User: Which surface of Primosomal protein I, from Actinomycetes, does this nanobody cover?

Target: MARIRTIKPELLTSRNVSTYSDALFRTFVGLFCYVDDQGRGENDPELIKAEIAPRIKAKTPRVIAGHIAQLAAGDDPPLCRYEVADVPYFHLVNFVQGAKHQRINRPTKSKIPPCPIHEPDGLW

Starting nanobody: DVQLVESGGGLVQPGGSLRLSCAASESLSSLGYMAWYRQGPGEQRELVAVIISSTRTKYADSVKGRFTISRDNAKNMVYLLMSNLRPEDTAVYYCNRNSIKPWGQGTQVTVSS

A model of the two together, with the target as the first chain:
Amino acid sequence: MARIRTIKPELLTSRNVSTYSDALFRTFVGLFCYVDDQGRGENDPELIKAEIAPRIKAKTPRVIAGHIAQLAAGDDPPLCRYEVADVPYFHLVNFVQGAKHQRINRPTKSKIPPCPIHEPDGLW
Amino acid sequence: DVQLVESGGGLVQPGGSLRLSCAASESLSSLGYMAWYRQGPGEQRELVAVIISSTRTKYADSVKGRFTISRDNAKNMVYLLMSNLRPEDTAVYYCNRNSIKPWGQGTQVTVSS
Repeated sequence: MARIRTIKPELLTSRNVSTYSDALFRTFVGLFCYVDDQGRGENDPELIKAEIAPRIKAKTPRVIAGHIAQLAAGDDPPLCRYEVADVPYFHLVNFVQGAKHQRINRPTKSKIPPCPIHEPDGLW
Repeated sequence: DVQLVESGGGLVQPGGSLRLSCAASESLSSLGYMAWYRQGPGEQRELVAVIISSTRTKYADSVKGRFTISRDNAKNMVYLLMSNLRPEDTAVYYCNRNSIKPWGQGTQVTVSS
């Protein structure tokens, strides 16, 4: 379910984001609206395509999968992929710190299991 | 699929040290986060250490101060340096990218007098 999200200026000037192509950046920003209030989403390129870019023919599910792999790569990536019970997920790292607390104090409860690395309750 | 091969395990006395190695079939730069897990007899697999970047690491409380995770992108290797080993560190150790299949076979670490 798409959400209204904010973009902080620091995102646009970050070192990692400055290396993204326009096509990659378009996918990345779209994912902000795709993920839940905790920054988690099912890694389903067909569903992602339908929600973030239904009218962009060149942005196929295969292209989106490749973009997600690029966002998950490198040093300190902004996106982390994981699996729980053989279902593939991802989350946007630091999403809660950046976009989540700026206005709405009643986030919806996530139906997506937490990332084992970044969100083991207070330990990671 | 990314293949991960763990090595460096063995039998060691309490207080001893071992260095585990993880070889990946793809470039570490394309894999992002890397982590070490362990599974003791009859236990669930648990996260031990994660390397987020060349300078950012995190550890389970049970191993803080004793274990060090590192990576060498030129050699395409991830390491776990284990010091001051205790019998409760006995387990099969695995490296992985945040529980994404397939898992490697792991490497056995046994800490015993």

Advisor: It covers an acidic loop around D75 and D76, the strand from C80 to E83, nearby D86, and a stretch near the C terminus that includes I117 and H118. The structures and binding effects here are all computed, not measured. Mutations are always in the binder, numbered sequentially rather than by an antibody scheme.

User: Binder S53 grazes target D75 and D76, while binder R97 sits near the like-charged target R81. Should S53F with R97K be avoided?

Advisor: Yes, predicted binding drops sharply, and no reliable pose emerges. Phenylalanine may be too bulky beside the acidic loop, though R97K could contribute.

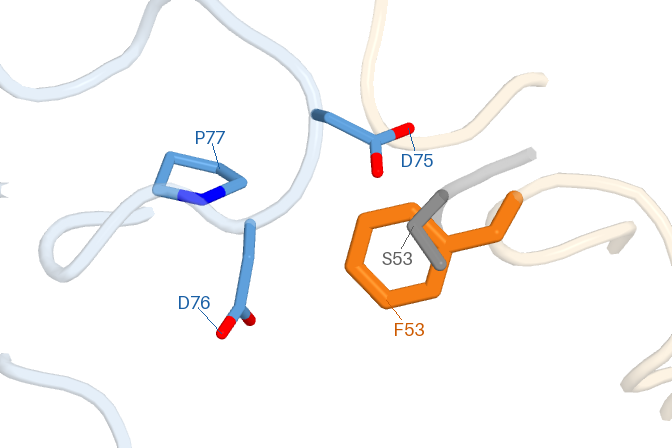
S53F beside target D75, D76 and P77, with old side chains gray, new ones orange and target residues blue. Throughout, dashed lines are the polar contacts of just the one model drawn; some don't hold up in repeat predictions, and the text doesn't count them.

User: Binder G32 skims target A72 to G74 and P77; N98 rests against target Y82 and I117. Is G32R with N98W expected to increase affinity?

Advisor: No, a large decrease is expected. The pose is uncertain, but either enlargement could crowd the interface.

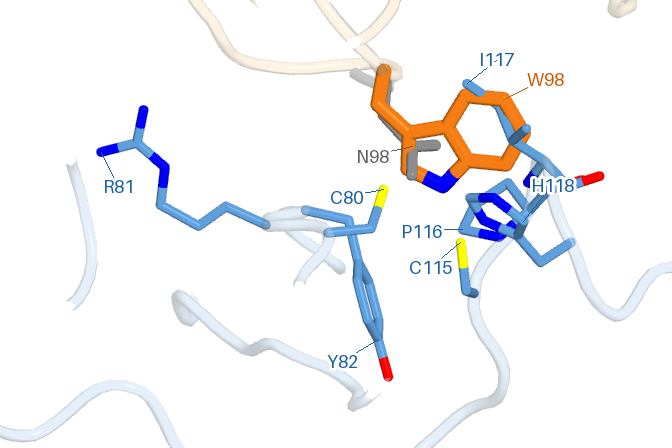
N98W, overlaid on the earlier pose, near target Y82 and I117.

User: Binder I52 brushes target D75 and D76, and Y59 brushes target W124. Will I52F with Y59F engage the target more strongly?

Advisor: No, less strongly, by prediction. Without a dependable pose, the cause stays unclear.

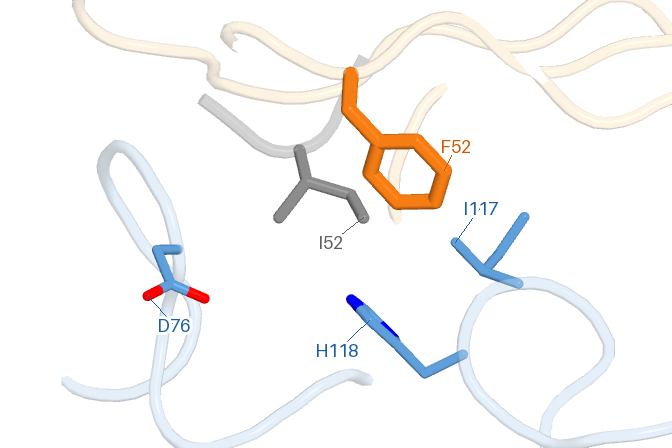
I52F near target D76, I117 and H118.

User: Binder Y33 lies against target P77, C80, I117 and H118, hydrogen-bonding to the last. Is binding gained or reduced with Y33I plus S53G?

Advisor: Gained, in the prediction, making this the running best. I33 keeps only target C80, and G53 grazes target G74 and D75. Elsewhere, binder I52 meets target P77, S54 gains a hydrogen bond to target D75, and N98 bonds to target R81's backbone. Smaller residues may let their neighbors settle closer.

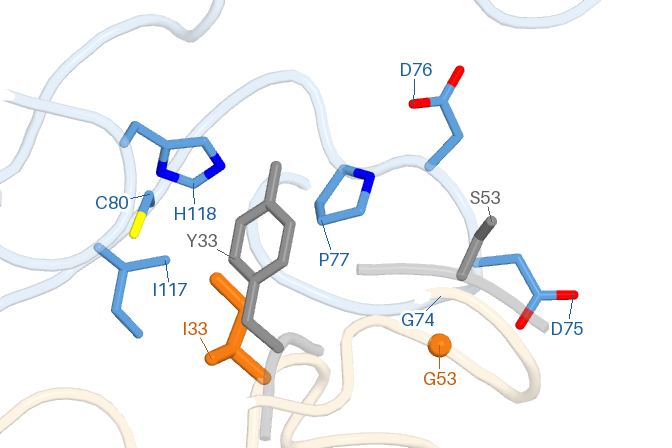
Y33I and S53G with target G74, D75, C80 and H118.

User: Binder G53 has little contact, while N98 holds target R81's backbone and touches Y82, P116 and I117. Against the running best, does G53V with N98Y improve binding?

Advisor: No, predicted binding declines steeply, with no trustworthy pose. Both mutations add bulk where room may be scarce.

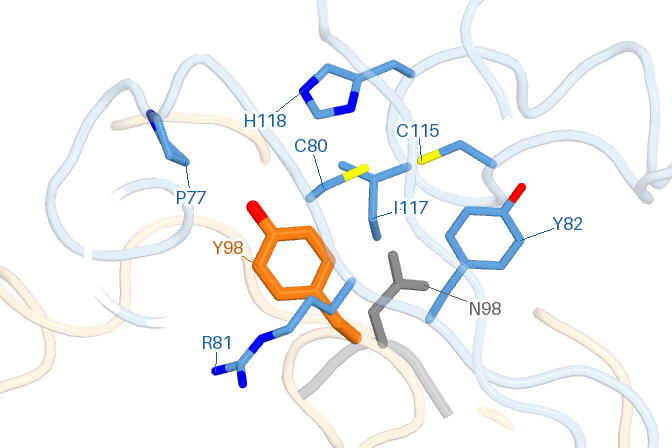
N98Y among target C80, R81, Y82 and I117.

User: Beside N98, binder S99 just reaches target E83. Does N98L with S99D leave the target bound more firmly?

Advisor: No, about as firmly, though in a different predicted pose. L98 only brushes target P116 and L123, and D99 has no lasting partner. That shift makes this a poor test of leucine in the earlier site.

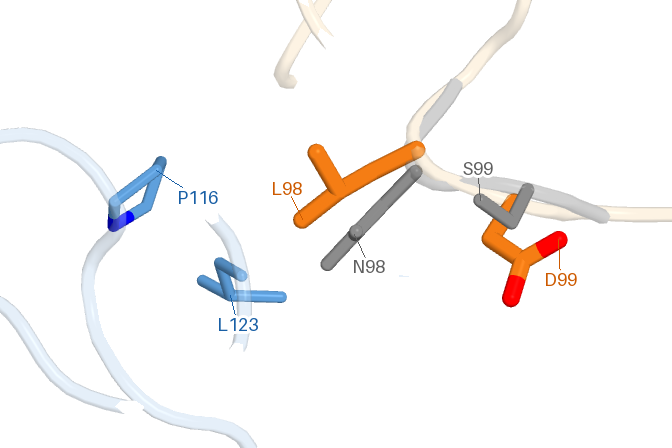
N98L and S99D near target P116 and L123, with the old binder overlaid on the new pose.

User: Binder K101 forms a salt bridge with target D86 and a backbone hydrogen bond with E83. Should K101H with N98Q be avoided?

Advisor: Yes, modelled binding falls heavily, and the pose is unresolved. Mostly neutral histidine would likely forfeit the salt bridge, and glutamine may overreach asparagine's site.

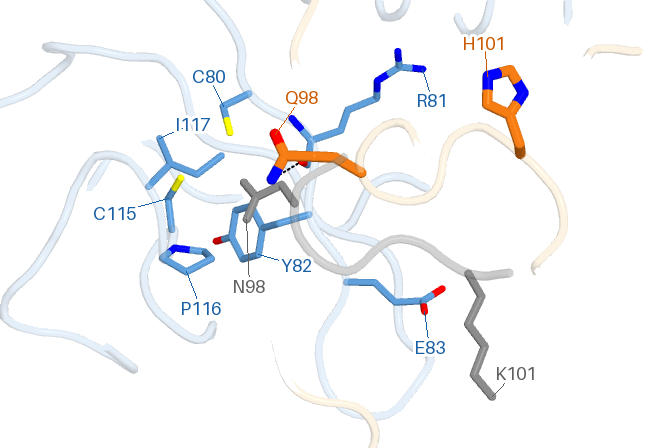
N98Q and K101H with target R81, Y82 and E83.

User: Binder S54 hydrogen-bonds to target D75, and I100 lies along target R81, Y82 and E83. Is S54A with I100V expected to increase affinity?

Advisor: No, a decrease is expected. A54 merely grazes D75, and V100 keeps only Y82. Reduced coverage of the strand may matter, but the mutations aren't tested separately.

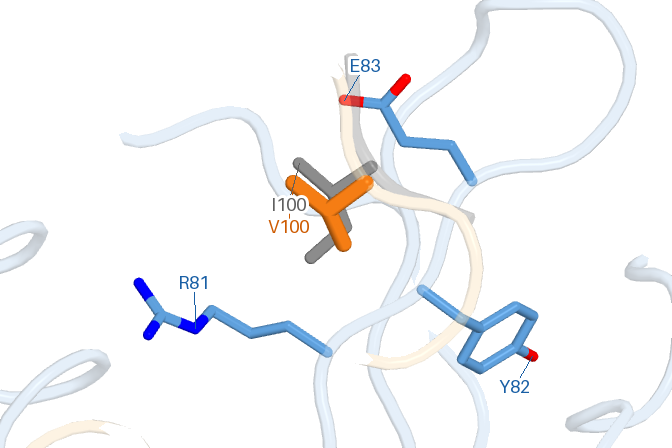
I100V beside target R81, Y82 and E83.

User: With binder G53 by the acidic loop and I100 on the strand, will G53K plus I100S engage the target more strongly?

Advisor: No, far less strongly, by prediction, and no convincing pose appears. Serine probably sacrifices strand packing, while lysine may not fit despite its complementary charge.

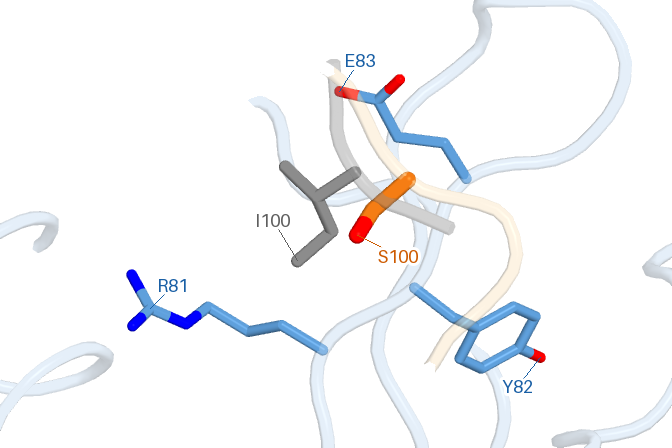
I100S beside target R81, Y82 and E83.

User: Given binder S54's bonds to target D75 and S99's faint contact with target E83, is binding gained or reduced with S54E plus S99G?

Advisor: Neither; predicted binding is about unchanged. E54 puts like charge near D75, and G99 still grazes E83. Binder N98 gains a backbone hydrogen bond to E83 as K101 loses its own. Serine at 54 seems dispensable.

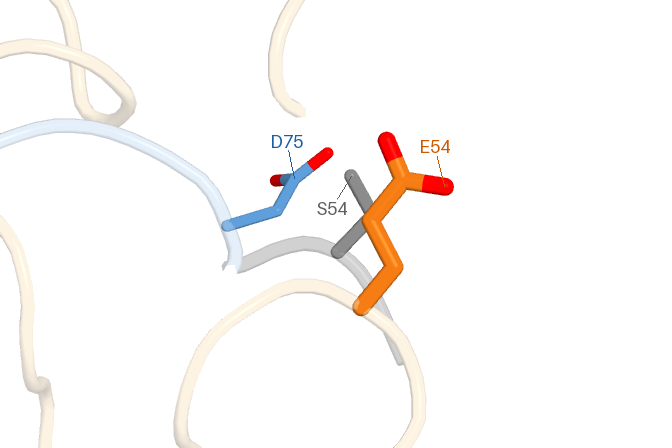
S54E beside target D75.

User: Binder Y59 skims target W124, and N98 still holds target R81's backbone. Does Y59D with N98S improve on the running best?

Advisor: No, computed binding declines. D59 has no stable contact, S98 only brushes the target strand and I117, and binder S54 loses a hydrogen bond to target D75. Serine may be too short to replace asparagine.

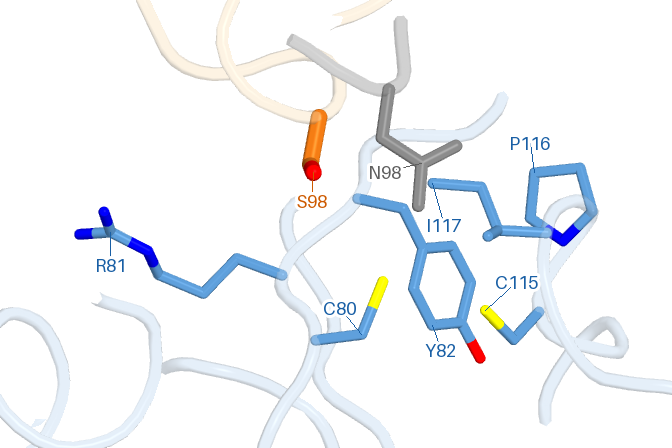
N98S near target R81, Y82 and I117.

User: Binder V50 contacts target I117 and W124, while K101 pairs with target D86. Does V50P with K101R hold the target more firmly?

Advisor: Yes, more firmly in the model, so it becomes the running best. R101 forms salt bridges with both target E83 and D86 and adds a hydrogen bond to D86's backbone. P50 keeps I117, but it and binder L47 and K58 stop packing against W124. Arginine's broad charged tip plausibly helps, though proline may share the credit.

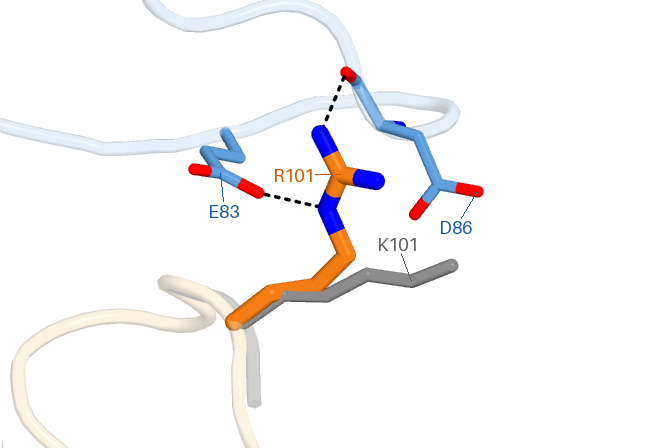
K101R with target E83 and D86.

User: Binder P50 touches target I117, and R56 forms a salt bridge with target D76. Should P50I with R56K be avoided?

Advisor: Yes, predicted binding drops. Yet K56 keeps the salt bridge, and binder I50, L47 and K58 all reach target W124. These contacts don't explain the loss.

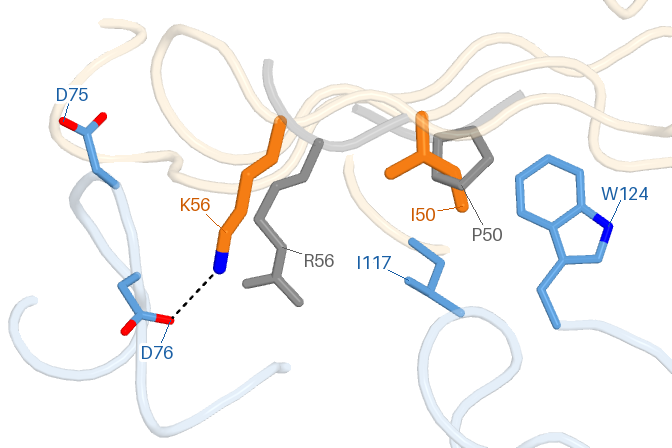
R56K and P50I with target D76, I117 and W124.

User: Binder I33 rests on target C80, and R56 pairs with target D76. Is I33F with R56V expected to increase affinity?

Advisor: No, a large decrease is expected, with no credible pose. Valine cannot form the salt bridge, and restoring a ring at 33 may undo the closer fit.

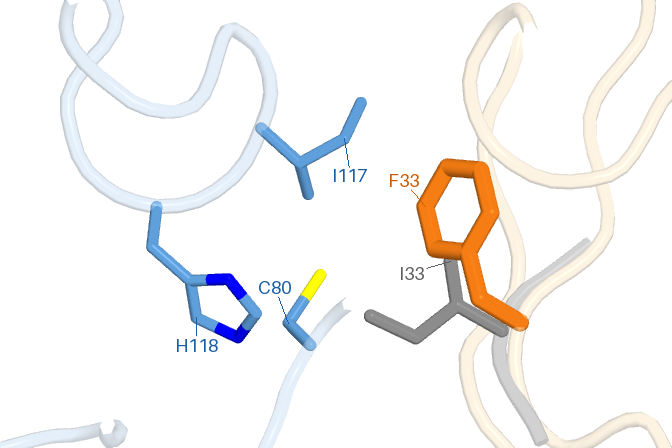
I33F near target C80, I117 and H118.

User: Binder I52 lightly touches target D75, P77, I117 and H118, while R101 bridges target E83 and D86. Will I52A with R101Y engage the target more strongly?

Advisor: No, much less strongly, the prediction says, leaving the pose in doubt. Tyrosine lacks the charge for those acids, and alanine may leave a gap.

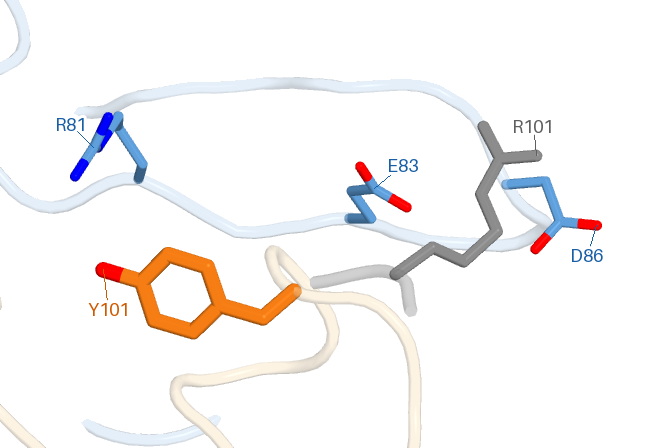
R101Y, overlaid on the earlier pose, near target E83 and D86.

User: Binder G53 skims target G74 and D75, and S54 hydrogen-bonds to D75. Is binding gained or reduced with G53S plus S54A?

Advisor: Gained, by prediction, and this is the new running best. A54 gives up its bonds, but S53 lies against D75 and hydrogen-bonds to target D76. Binder I52 settles onto D76 with a backbone hydrogen bond, and I33 reaches target P77. The starting serine at 53 made little contact, so its value likely depends on its neighbors.

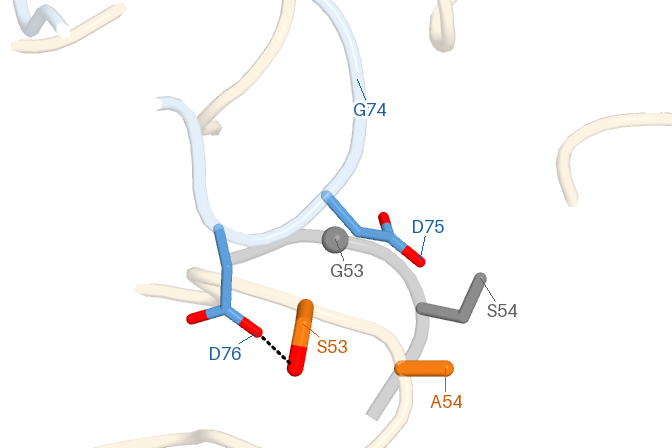
G53S and S54A beside target G74, D75 and D76.

User: Binder I52 now contacts target D76 and I117, while S99 hardly reaches target E83. Does I52L with S99Y improve on the running best?

Advisor: Yes, predicted binding improves, and both mutations carry forward. L52 keeps the backbone bond to D76 and leans on target H118, while Y99 meets target P116. Binder R71 gains a salt bridge with target D75, and N98 reaches target C80. Aromatic rings pack well against proline, which may help.

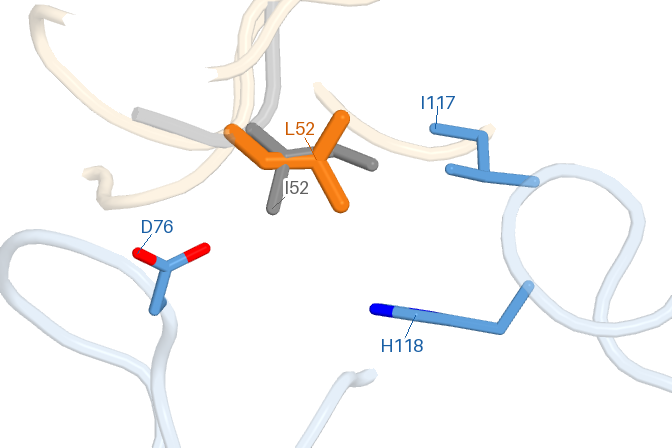
I52L with target D76, I117 and H118.

User: Binder L52 and S53 both hydrogen-bond to target D76 and rest on target H118 and D75, respectively. Does L52F with S53M hold the target more firmly?

Advisor: No, far less firmly in the model. F52 contacts target I117 and H118, and M53 contacts target G74 and D75, but the bonds to D76 vanish. Binder R56 and R71 lose their salt bridges, and I33 leaves target P77. The added bulk probably displaces the binder from the acidic loop.

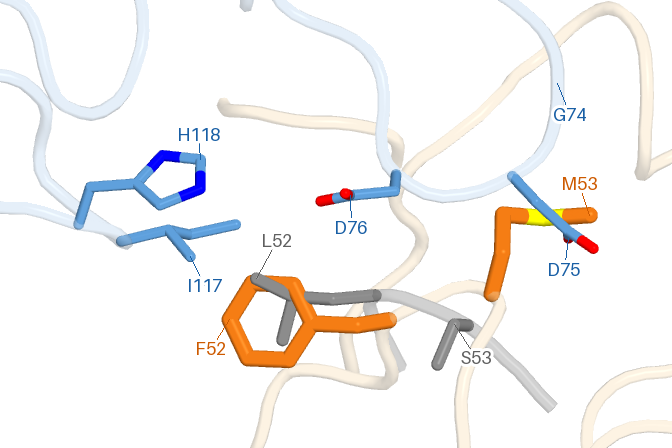
L52F and S53M with target D75, D76, I117 and H118.

User: Which design is best overall?

Advisor: The one carrying Y33I, V50P, I52L, S54A, S99Y and K101R, with serine restored at 53. It has a confidently modelled interface and is predicted to bind far better than the start.

Final nanobody: DVQLVESGGGLVQPGGSLRLSCAASESLSSLGIMAWYRQGPGEQRELVAPILSATRTKYADSVKGRFTISRDNAKNMVYLLMSNLRPEDTAVYYCNRNYIRPWGQGTQVTVSS

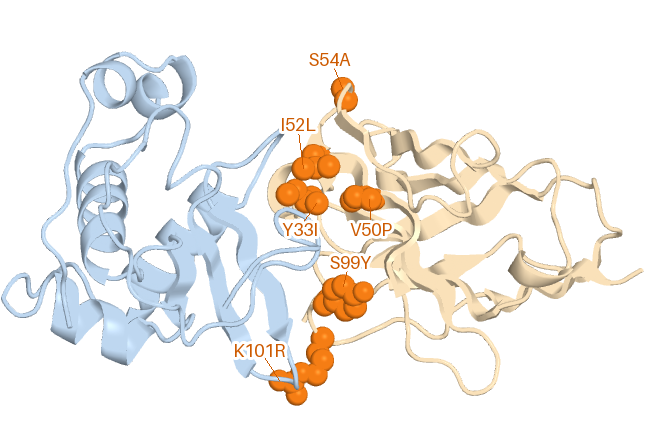
The final complex, with the target pale blue, the binder pale orange and changed side chains as orange spheres.

User: What does this target want from a binder?

Advisor: The predictions favor positive charge facing its acids: binder R56 at target D76, R71 at D75, and R101 at E83 and D86. They also favor a close fit to the acidic loop, with a small serine at binder 53 and leucine at 52, whose backbone bonds to D76.

On the target strand, they favor compact, polar N98 and hydrophobic I100 from the binder. Binder I33, P50 and Y99 supply nonpolar packing against target P77, I117 and P116, respectively, while contact with target W124 appears optional.

The predictions argue against bulk at binder 53, aromatic rings at 33, 52 or 98, shrinking 100, and losing the charge at 56 or 101. Because every mutation comes paired with another, these preferences for individual positions remain inferences.